The target is a thioesterase domain-containing protein from Ferrovibrio.

Target sequence: MTQRRTPSSPVPAGFITLPPVSKFFATLGRVYVRDEGGTAPPVYGLHVRPKHANRHGTGHGGFLATLADTFMAAFIRHQQPVVETMWTTQLTMDYRRPVPMGAWLECHLTDLQVEGDILTVQCELRVGALVTNRAGASFKIATRRDR

Starting binder sequence: EIEFPKIKKFSEYLSEEEVKEVKKILEEAIEEFLKENPDYKLDVGEKSKLKFKKSKNKEESVFVAKLKDYLGLRIRYKGNIFIFRARLKKKD

The two are predicted to dock like this:
């Protein structure tokens, strides 16, 4: 192989397409996951496309919050296989830097705590080494025994 | 004997021999957990679930977790991830 085609939007090595778990998830666009193995959390990624932007060409704040909420729930399902049903009880976003159009955006788990039927999660959105957002959420686990 | 729900769907991605191996891995992990937790037995019936997804990571491993009265397993096998969840019952 004398030449690799480097697409204008390359997906980094190790990422594969993540099948959408819901119709809402599918609206985020083509999402990818890199499985780190062992007990390590996965990494989620996608390209930021024109449909995700405000008219200034940066990622819409609501879209970034939607990504964070969606990916934090996915981290829980991966890290805690006993969890099946849950819902967000609190979502907090810290918008540190604009996300440029066309960027490869990654979501990284930074903390996951379990206390009873409450899970608290934190993550970072990154473009390369740059943290563009920090996010946190609390989720309540729905079990048959909650009354 | 443990009946794993929807395990037949894995024949689309695994050979019959590989499905048997995954079942063996699941059964051995559950048996080991129950030996370490003798007050419990597995309620595989209505509440158990088995899910499957792909991965590029070929590492093989077993992860076992308990939360309240539920048991969860994540098994890595030949680029596949199996997630099993079942309810535990306390013995009389």
């Amino acid at each position: 192989m004398t030449q690799r085609r480097t697409p204008s939007s390359p997906v980094p090595a190790g990422f594969i397409t993540l099948p959408p778990v819901s119709k809402f998830f599918a609206t985020l666009g083509r999402v990818y996951v890199r499985d780190e193995g062992g007990t390590a959390p996965p990494v989620y990624g996608l390209h930021v496309r024109p449909k995700h932007a405000n008219r200034h060409g940066t990622g819409h704040g609501g879209f970034l919050a939607t990504l964070a909420d969606t990916f934090m729930a996915a981290f829980i399902r991966h890290q805690q296989p006993v969890v099946e049903t849950m819902w967000t009880t609190q979502l907090t976003m810290d918008y540190r830097r604009p996300v440029p159009m066309g960027a490869w955006l990654e979501c990284h788990l930074t903390d996951l705590q379990v206390e009873g039927d409450i899970l608290t999660v934190q993550c970072e959105l990154r473009v390369g080494a740059l943290v563009t957002n920090r996010a946190g959420a609390s989720f309540k686990i729905a079990t048959r025994r909650d009354r | 004997e443990i009946e794993f729900p929807k395990i037949k769907k894995f024949s689309e991605y695994l050979s019959e021999e590989e499905v048997k191996e995954v079942k063996k891995i699941l059964e051995e992990a559950i048996e080991e957990f129950l030996k370490e937790n003798p007050d419990y037995k597995l309620d595989v019936g209505e509440k158990s679930k088995l899910k499957f997804k792909k991965s590029k990571n070929k590492e093989e491993s077993v992860f076992v977790a308990k939360l309240k009265d539920y048991l969860g397993l994540r098994i890595r096998y030949k680029g596949n991830i199996f997630i099993f969840r079942a309810r535990l019952k306390k013995k009389d």

All structures and binding effects here are computed estimates that experiments would have to confirm.

## Position 83

How does I83Y compare with the starting minibinder, the first reference?

It is predicted to diminish binding sharply. The binder's Ile83 rests against target Pro81, and with the bulkier tyrosine no reliable complex is modelled, so the cause is uncertain.

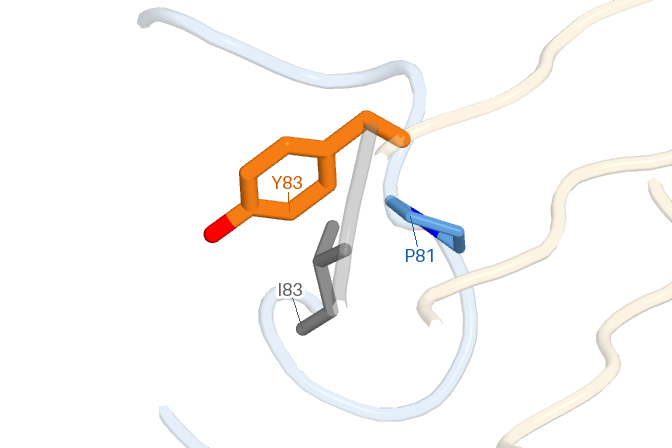
I83Y near target Pro81, with the old side chain gray, the new one orange and target residues blue. Each close-up shows one of several predicted models, with close polar atoms joined by dashes; the text counts only contacts that most of the models share.

## Positions 54, 59 and 63

What do K54Q, E59K and F63W do together?

This design is expected to be a much weaker binder. In the reference, Lys54 grazes target Ile16, Glu59 hydrogen-bonds to the target's Gly38 backbone, and Phe63 packs against target Pro81. The variant's placement is uncertain, and no single substitution can be blamed.

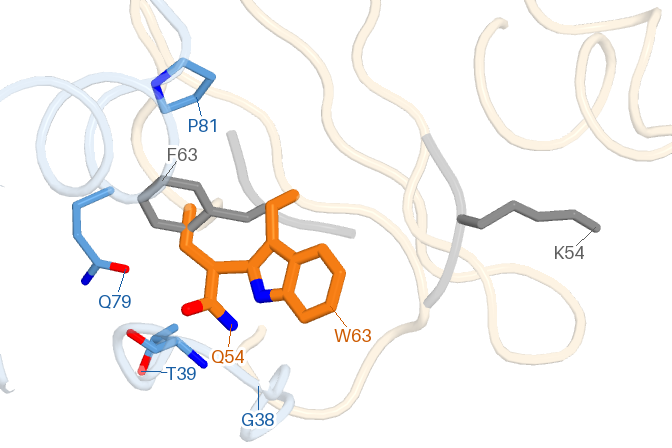
F63W and K54Q overlaid on the reference pose, with target Gly38, Thr39, Gln79 and Pro81.

## Positions 49, 57 and 63

What about K49S, N57S and F63N?

Predicted binding diminishes greatly, with no dependable pose. Serine cannot keep Lys49's salt bridge to target Glu84, and asparagine lacks the ring that Phe63 lays on target Pro81. Either loss could matter, while Asn57 only brushes the target's Asp35 loop.

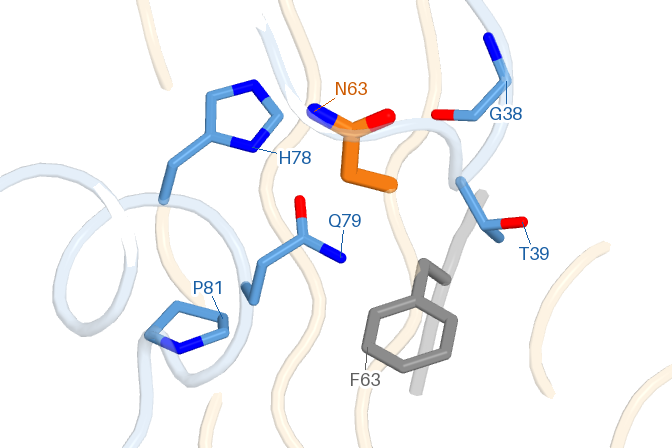
F63N beside target Gly38, Thr39, His78, Gln79 and Pro81.

## Position 85

How does R85Y fare?

A weaker binder is expected, and its position on the target is unclear. Arg85 packs against target Val82 and Glu84 and pairs with the latter's charge, a salt bridge that neutral tyrosine cannot make.

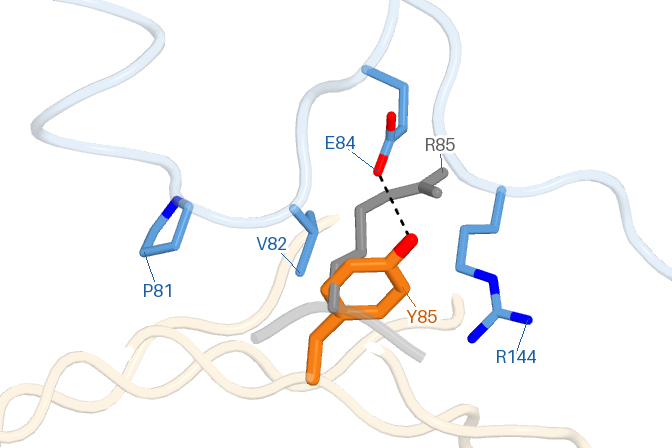
R85Y with target Pro81, Val82, Glu84 and Arg144.

## Positions 56, 66 and 74

What follows from K56W, K66I and R74N?

The combination is predicted to diminish binding severely. Lys56 lies against target Ile16, Lys66 has no lasting contact, and Arg74 hydrogen-bonds to the backbone of target Gly38 and His78. Asparagine may be too short for that, but the variant docks unreliably and the effects cannot be separated.

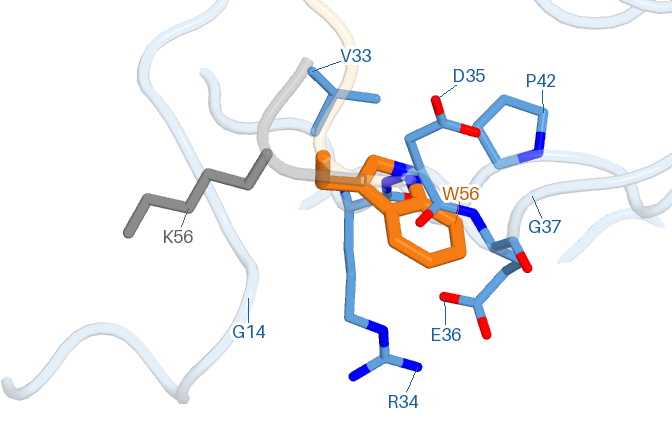
K56W overlaid on the reference pose, near target Gly14 and Val33 through Gly37.

## Position 74

What does R74H do alone?

It is expected to give a far weaker binder, with no trustworthy pose. Arginine's length and multiple hydrogen-bond donors probably let it reach the backbone of both target Gly38 and His78, which histidine would struggle to do.

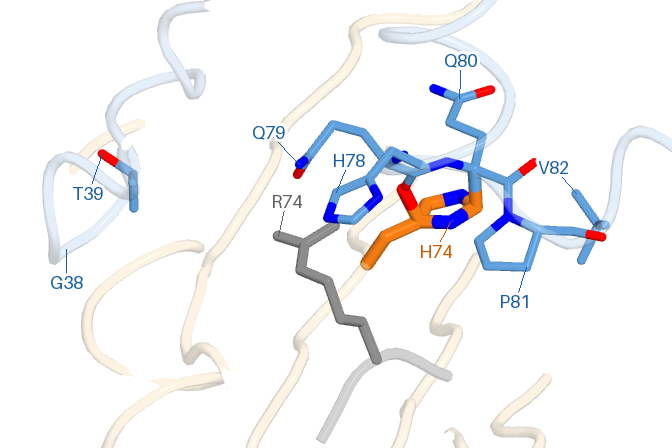
R74H among target Gly38, Thr39 and His78 through Val82.

## Position 76

How does R76K change the prediction?

Binding is predicted to diminish steeply. Arg76 forms a salt bridge with target Asp35 and packs on target Gly37. Lysine keeps the charge but yields no convincing complex, suggesting that arginine's flat, branched tip matters too.

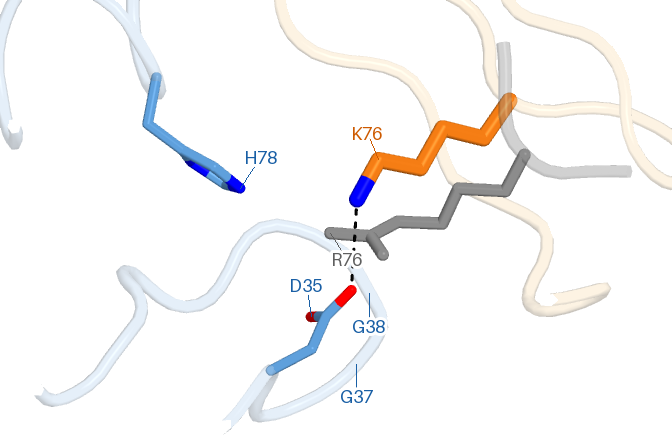
R76K with target Asp35, Gly37, Gly38 and His78.

## Position 69

What happens with D69W?

The design is expected to be a much weaker binder and has no settled placement. Asp69, in a binder loop, only skims target Arg145, so the contacts do not explain the drop.

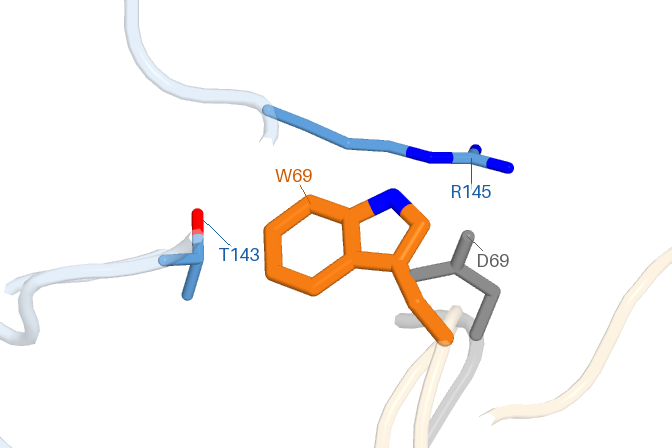
D69W overlaid on the reference pose, near target Thr143 and Arg145.

## Positions 53, 67 and 72

What is the effect of K53R, L67I and G72L?

They are predicted to diminish binding markedly. Leu67 packs against target Val82 and Ile141, while Lys53 grazes target His78 and Gly72 sits close to target Pro81 and Val82. A leucine in place of glycine might crowd that patch, though without a reliable pose this is conjecture.

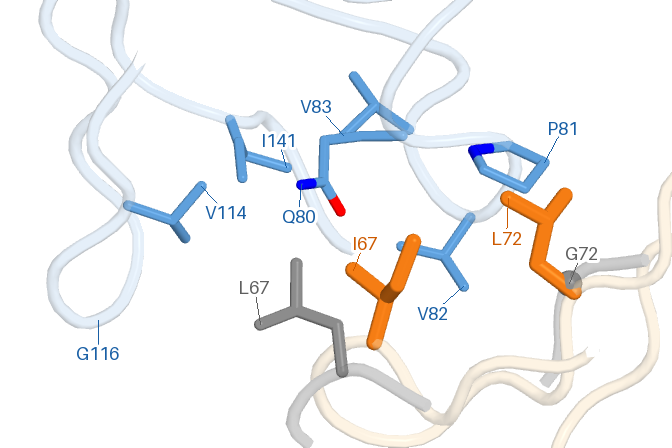
L67I and G72L overlaid on the reference pose, near target Pro81, Val82 and Ile141.

## Positions 59, 72 and 76

How do E59A, G72K and R76H fare together?

A far weaker binder is expected, with its docking unresolved. Alanine lacks Glu59's hydrogen-bonding side chain, lysine adds bulk near target Pro81, and histidine is a poor substitute for Arg76 opposite target Asp35. Any of these could contribute.

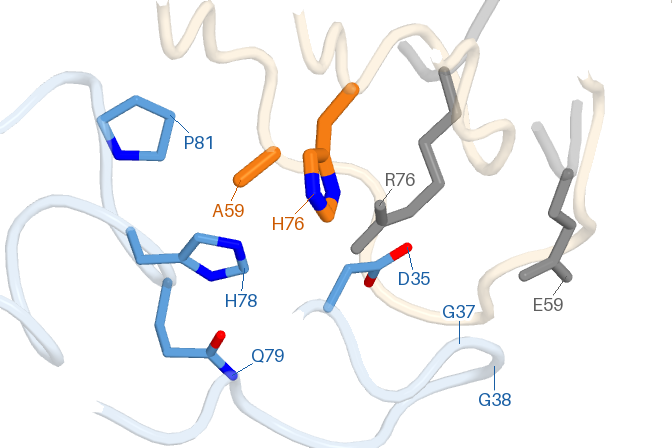
R76H and E59A near target Asp35, Gly37, Gly38 and His78.

## Position 76 again

And R76N by itself?

This too is predicted to diminish binding greatly, leaving no credible pose. Short, neutral asparagine cannot form the salt bridge to target Asp35. Taken with the lysine result, this suggests the site needs arginine specifically.

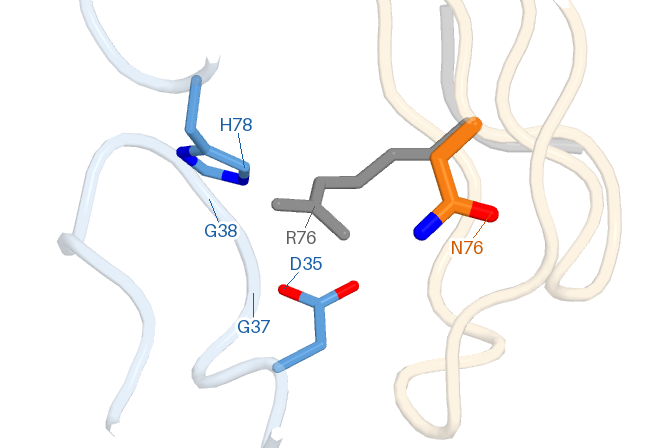
R76N overlaid on the reference pose, with target Asp35, Gly37, Gly38 and His78.

## Positions 51, 53 and 83

What happens when K51R and K53L join I83Y?

The trio is predicted to boost binding greatly and becomes the reference. Where Lys51 had no stable contact, Arg51 packs on target Arg77 and forms a salt bridge with target Glu84, while Lys49 loses its own. Leu53 finds a hydrophobic partner in target Val33. Tyr83 packs on and hydrogen-bonds to target His78, replacing isoleucine's contact with target Pro81. The binder's Asn57 also gains hydrogen bonds to target Asp35.

Since I83Y alone fared poorly, its effect appears to depend on its companions, and no single substitution earns the credit.

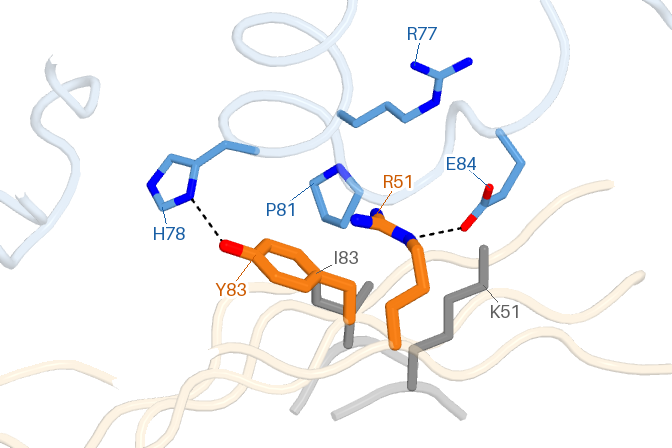
I83Y and K51R with target Arg77, His78, Pro81 and Glu84.

## Position 51

What does R51P do to this reference?

Predicted binding diminishes drastically, and the pose becomes uncertain. Proline cannot reproduce Arg51's contacts with target Arg77 and Glu84. Lacking a backbone NH, it may also disrupt the binder's strand.

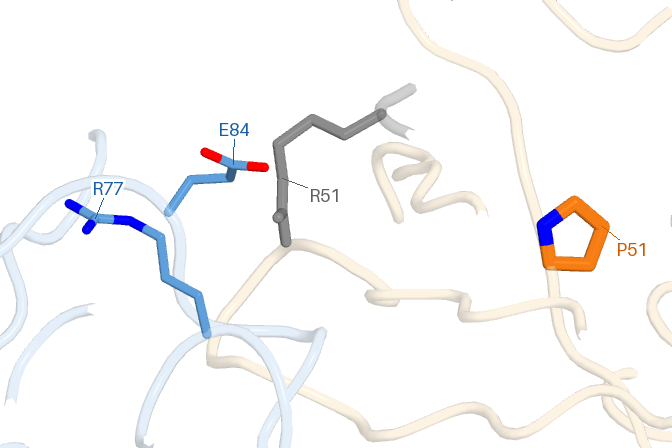
R51P overlaid on the reference pose, with target Arg77 and Glu84.

## Position 57

How does N57H compare?

It is expected to bind about equally well, so the reference stands. Histidine keeps the hydrogen bond to the target's Asp35 backbone and trades the side-chain one for packing along target Asp35 to Gly37. The binder's Arg51, Lys56 and Glu59 lose some packing, so gains and losses may cancel.

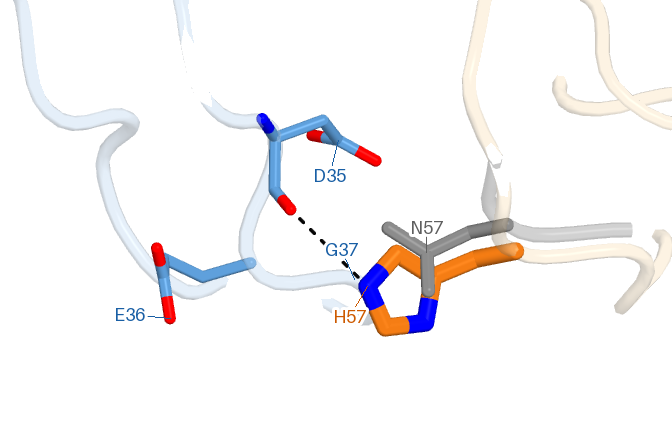
N57H beside target Asp35, Glu36 and Gly37.

## Position 85 again

What does R85Y do in this background?

Now it is predicted to boost binding, and it is carried forward. Tyr85 keeps the packing on target Val82 and Glu84, giving up a hydrogen bond to the Val82 backbone. Here Arg51 supplies the salt bridge to Glu84 and Arg85 does not, which may be why an aromatic ring becomes useful.

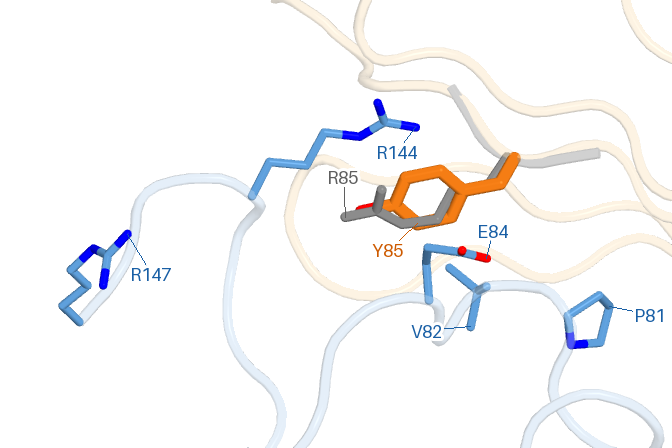
R85Y with target Pro81, Val82, Glu84, Arg144 and Arg147.

## Position 70

What about Y70R?

A stronger binder is expected, and this design becomes the reference. Tyr70 packed only on target Thr143. Arg70 lies against target Val82 and Ile141, forms a salt bridge with target Asp117 and hydrogen-bonds to the target's Ala142 backbone. Its hydrocarbon stem and charged tip seem to suit this mixed surface.

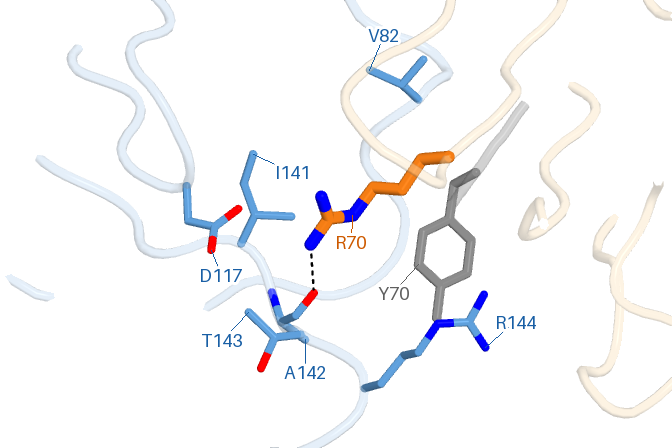
Y70R with target Val82, Asp117 and Ile141 through Arg144.

## Position 67

How does L67F fare?

It is predicted to diminish binding. Phenylalanine keeps leucine's contact with target Val82 and adds target Gly116 and Ile141, but the binder's Arg70 loses its salt bridge to target Asp117. The extra packing apparently does not repay that loss.

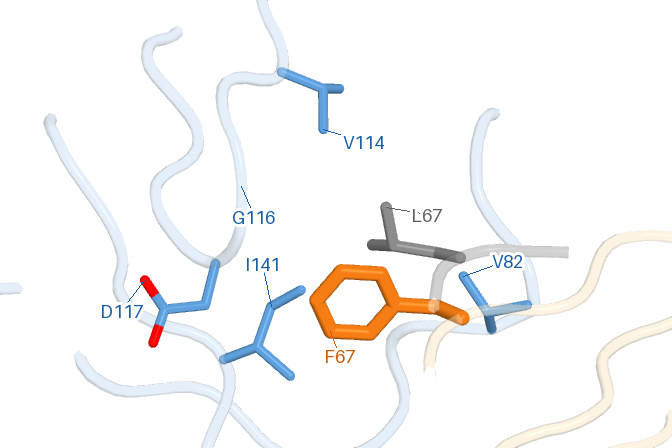
L67F among target Val82, Val114, Gly116, Asp117 and Ile141.

## Positions 46, 68 and 87

What do E46Y, K68S and R87Q do together?

The result is expected to be a much weaker binder. Glu46 only brushed target Arg144, whereas Tyr46 hydrogen-bonds to target Glu84. Gln87 removes a like-charge pairing with that arginine, but also the packing against it. Ser68 drops Lys68's salt bridge to target Asp117, and the bridges from Arg51 and Arg70 vanish too. These losses probably outweigh the gains, which include Lys49 pairing with target Glu84 again.

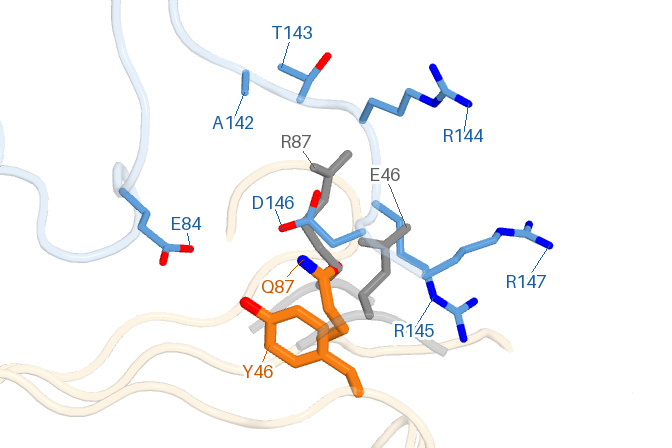
E46Y and R87Q near target Glu84 and Ala142 through Arg147.

## What the target wants

The best design carries K51R, K53L, Y70R, I83Y and R85Y. It has a confidently modelled interface and is expected to be a much stronger binder than the start.

Final sequence: EIEFPKIKKFSEYLSEEEVKEVKKILEEAIEEFLKENPDYKLDVGEKSKLRFLKSKNKEESVFVAKLKDRLGLRIRYKGNIFYFYARLKKKD

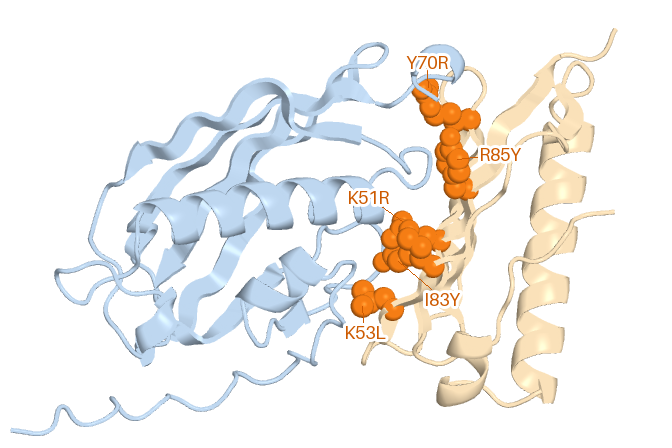
The final complex, with the target pale blue, the binder pale orange and substituted side chains as orange spheres.

The predictions favor binder arginines facing the target's acidic residues: Arg51 for Glu84, Arg76 for Asp35, and Arg70, alongside Lys68, for Asp117. They also favor Arg74, which hydrogen-bonds to the target backbone at His78 and Gln79. The binder's Ser55, Asn57 and Glu59 provide hydrogen bonds to the target's Asp35 to Gly38 loop, with histidine tolerated at 57, while its Asp43 and Asp69 pair with target Arg144.

For packing, the preferred design sets Leu53 on target Val33, Phe63 on target Pro81, and Leu67 and Tyr85 on target Val82, with Tyr83 against target His78. Both tyrosines are favored only in the background containing Arg51 and Leu53.

The predictions argue against shortening Arg74, replacing Arg76 even with lysine, and placing proline at 51, phenylalanine at 67 or tryptophan at 69. New contacts appear to be a poor trade when they cost the salt bridges to target Asp117.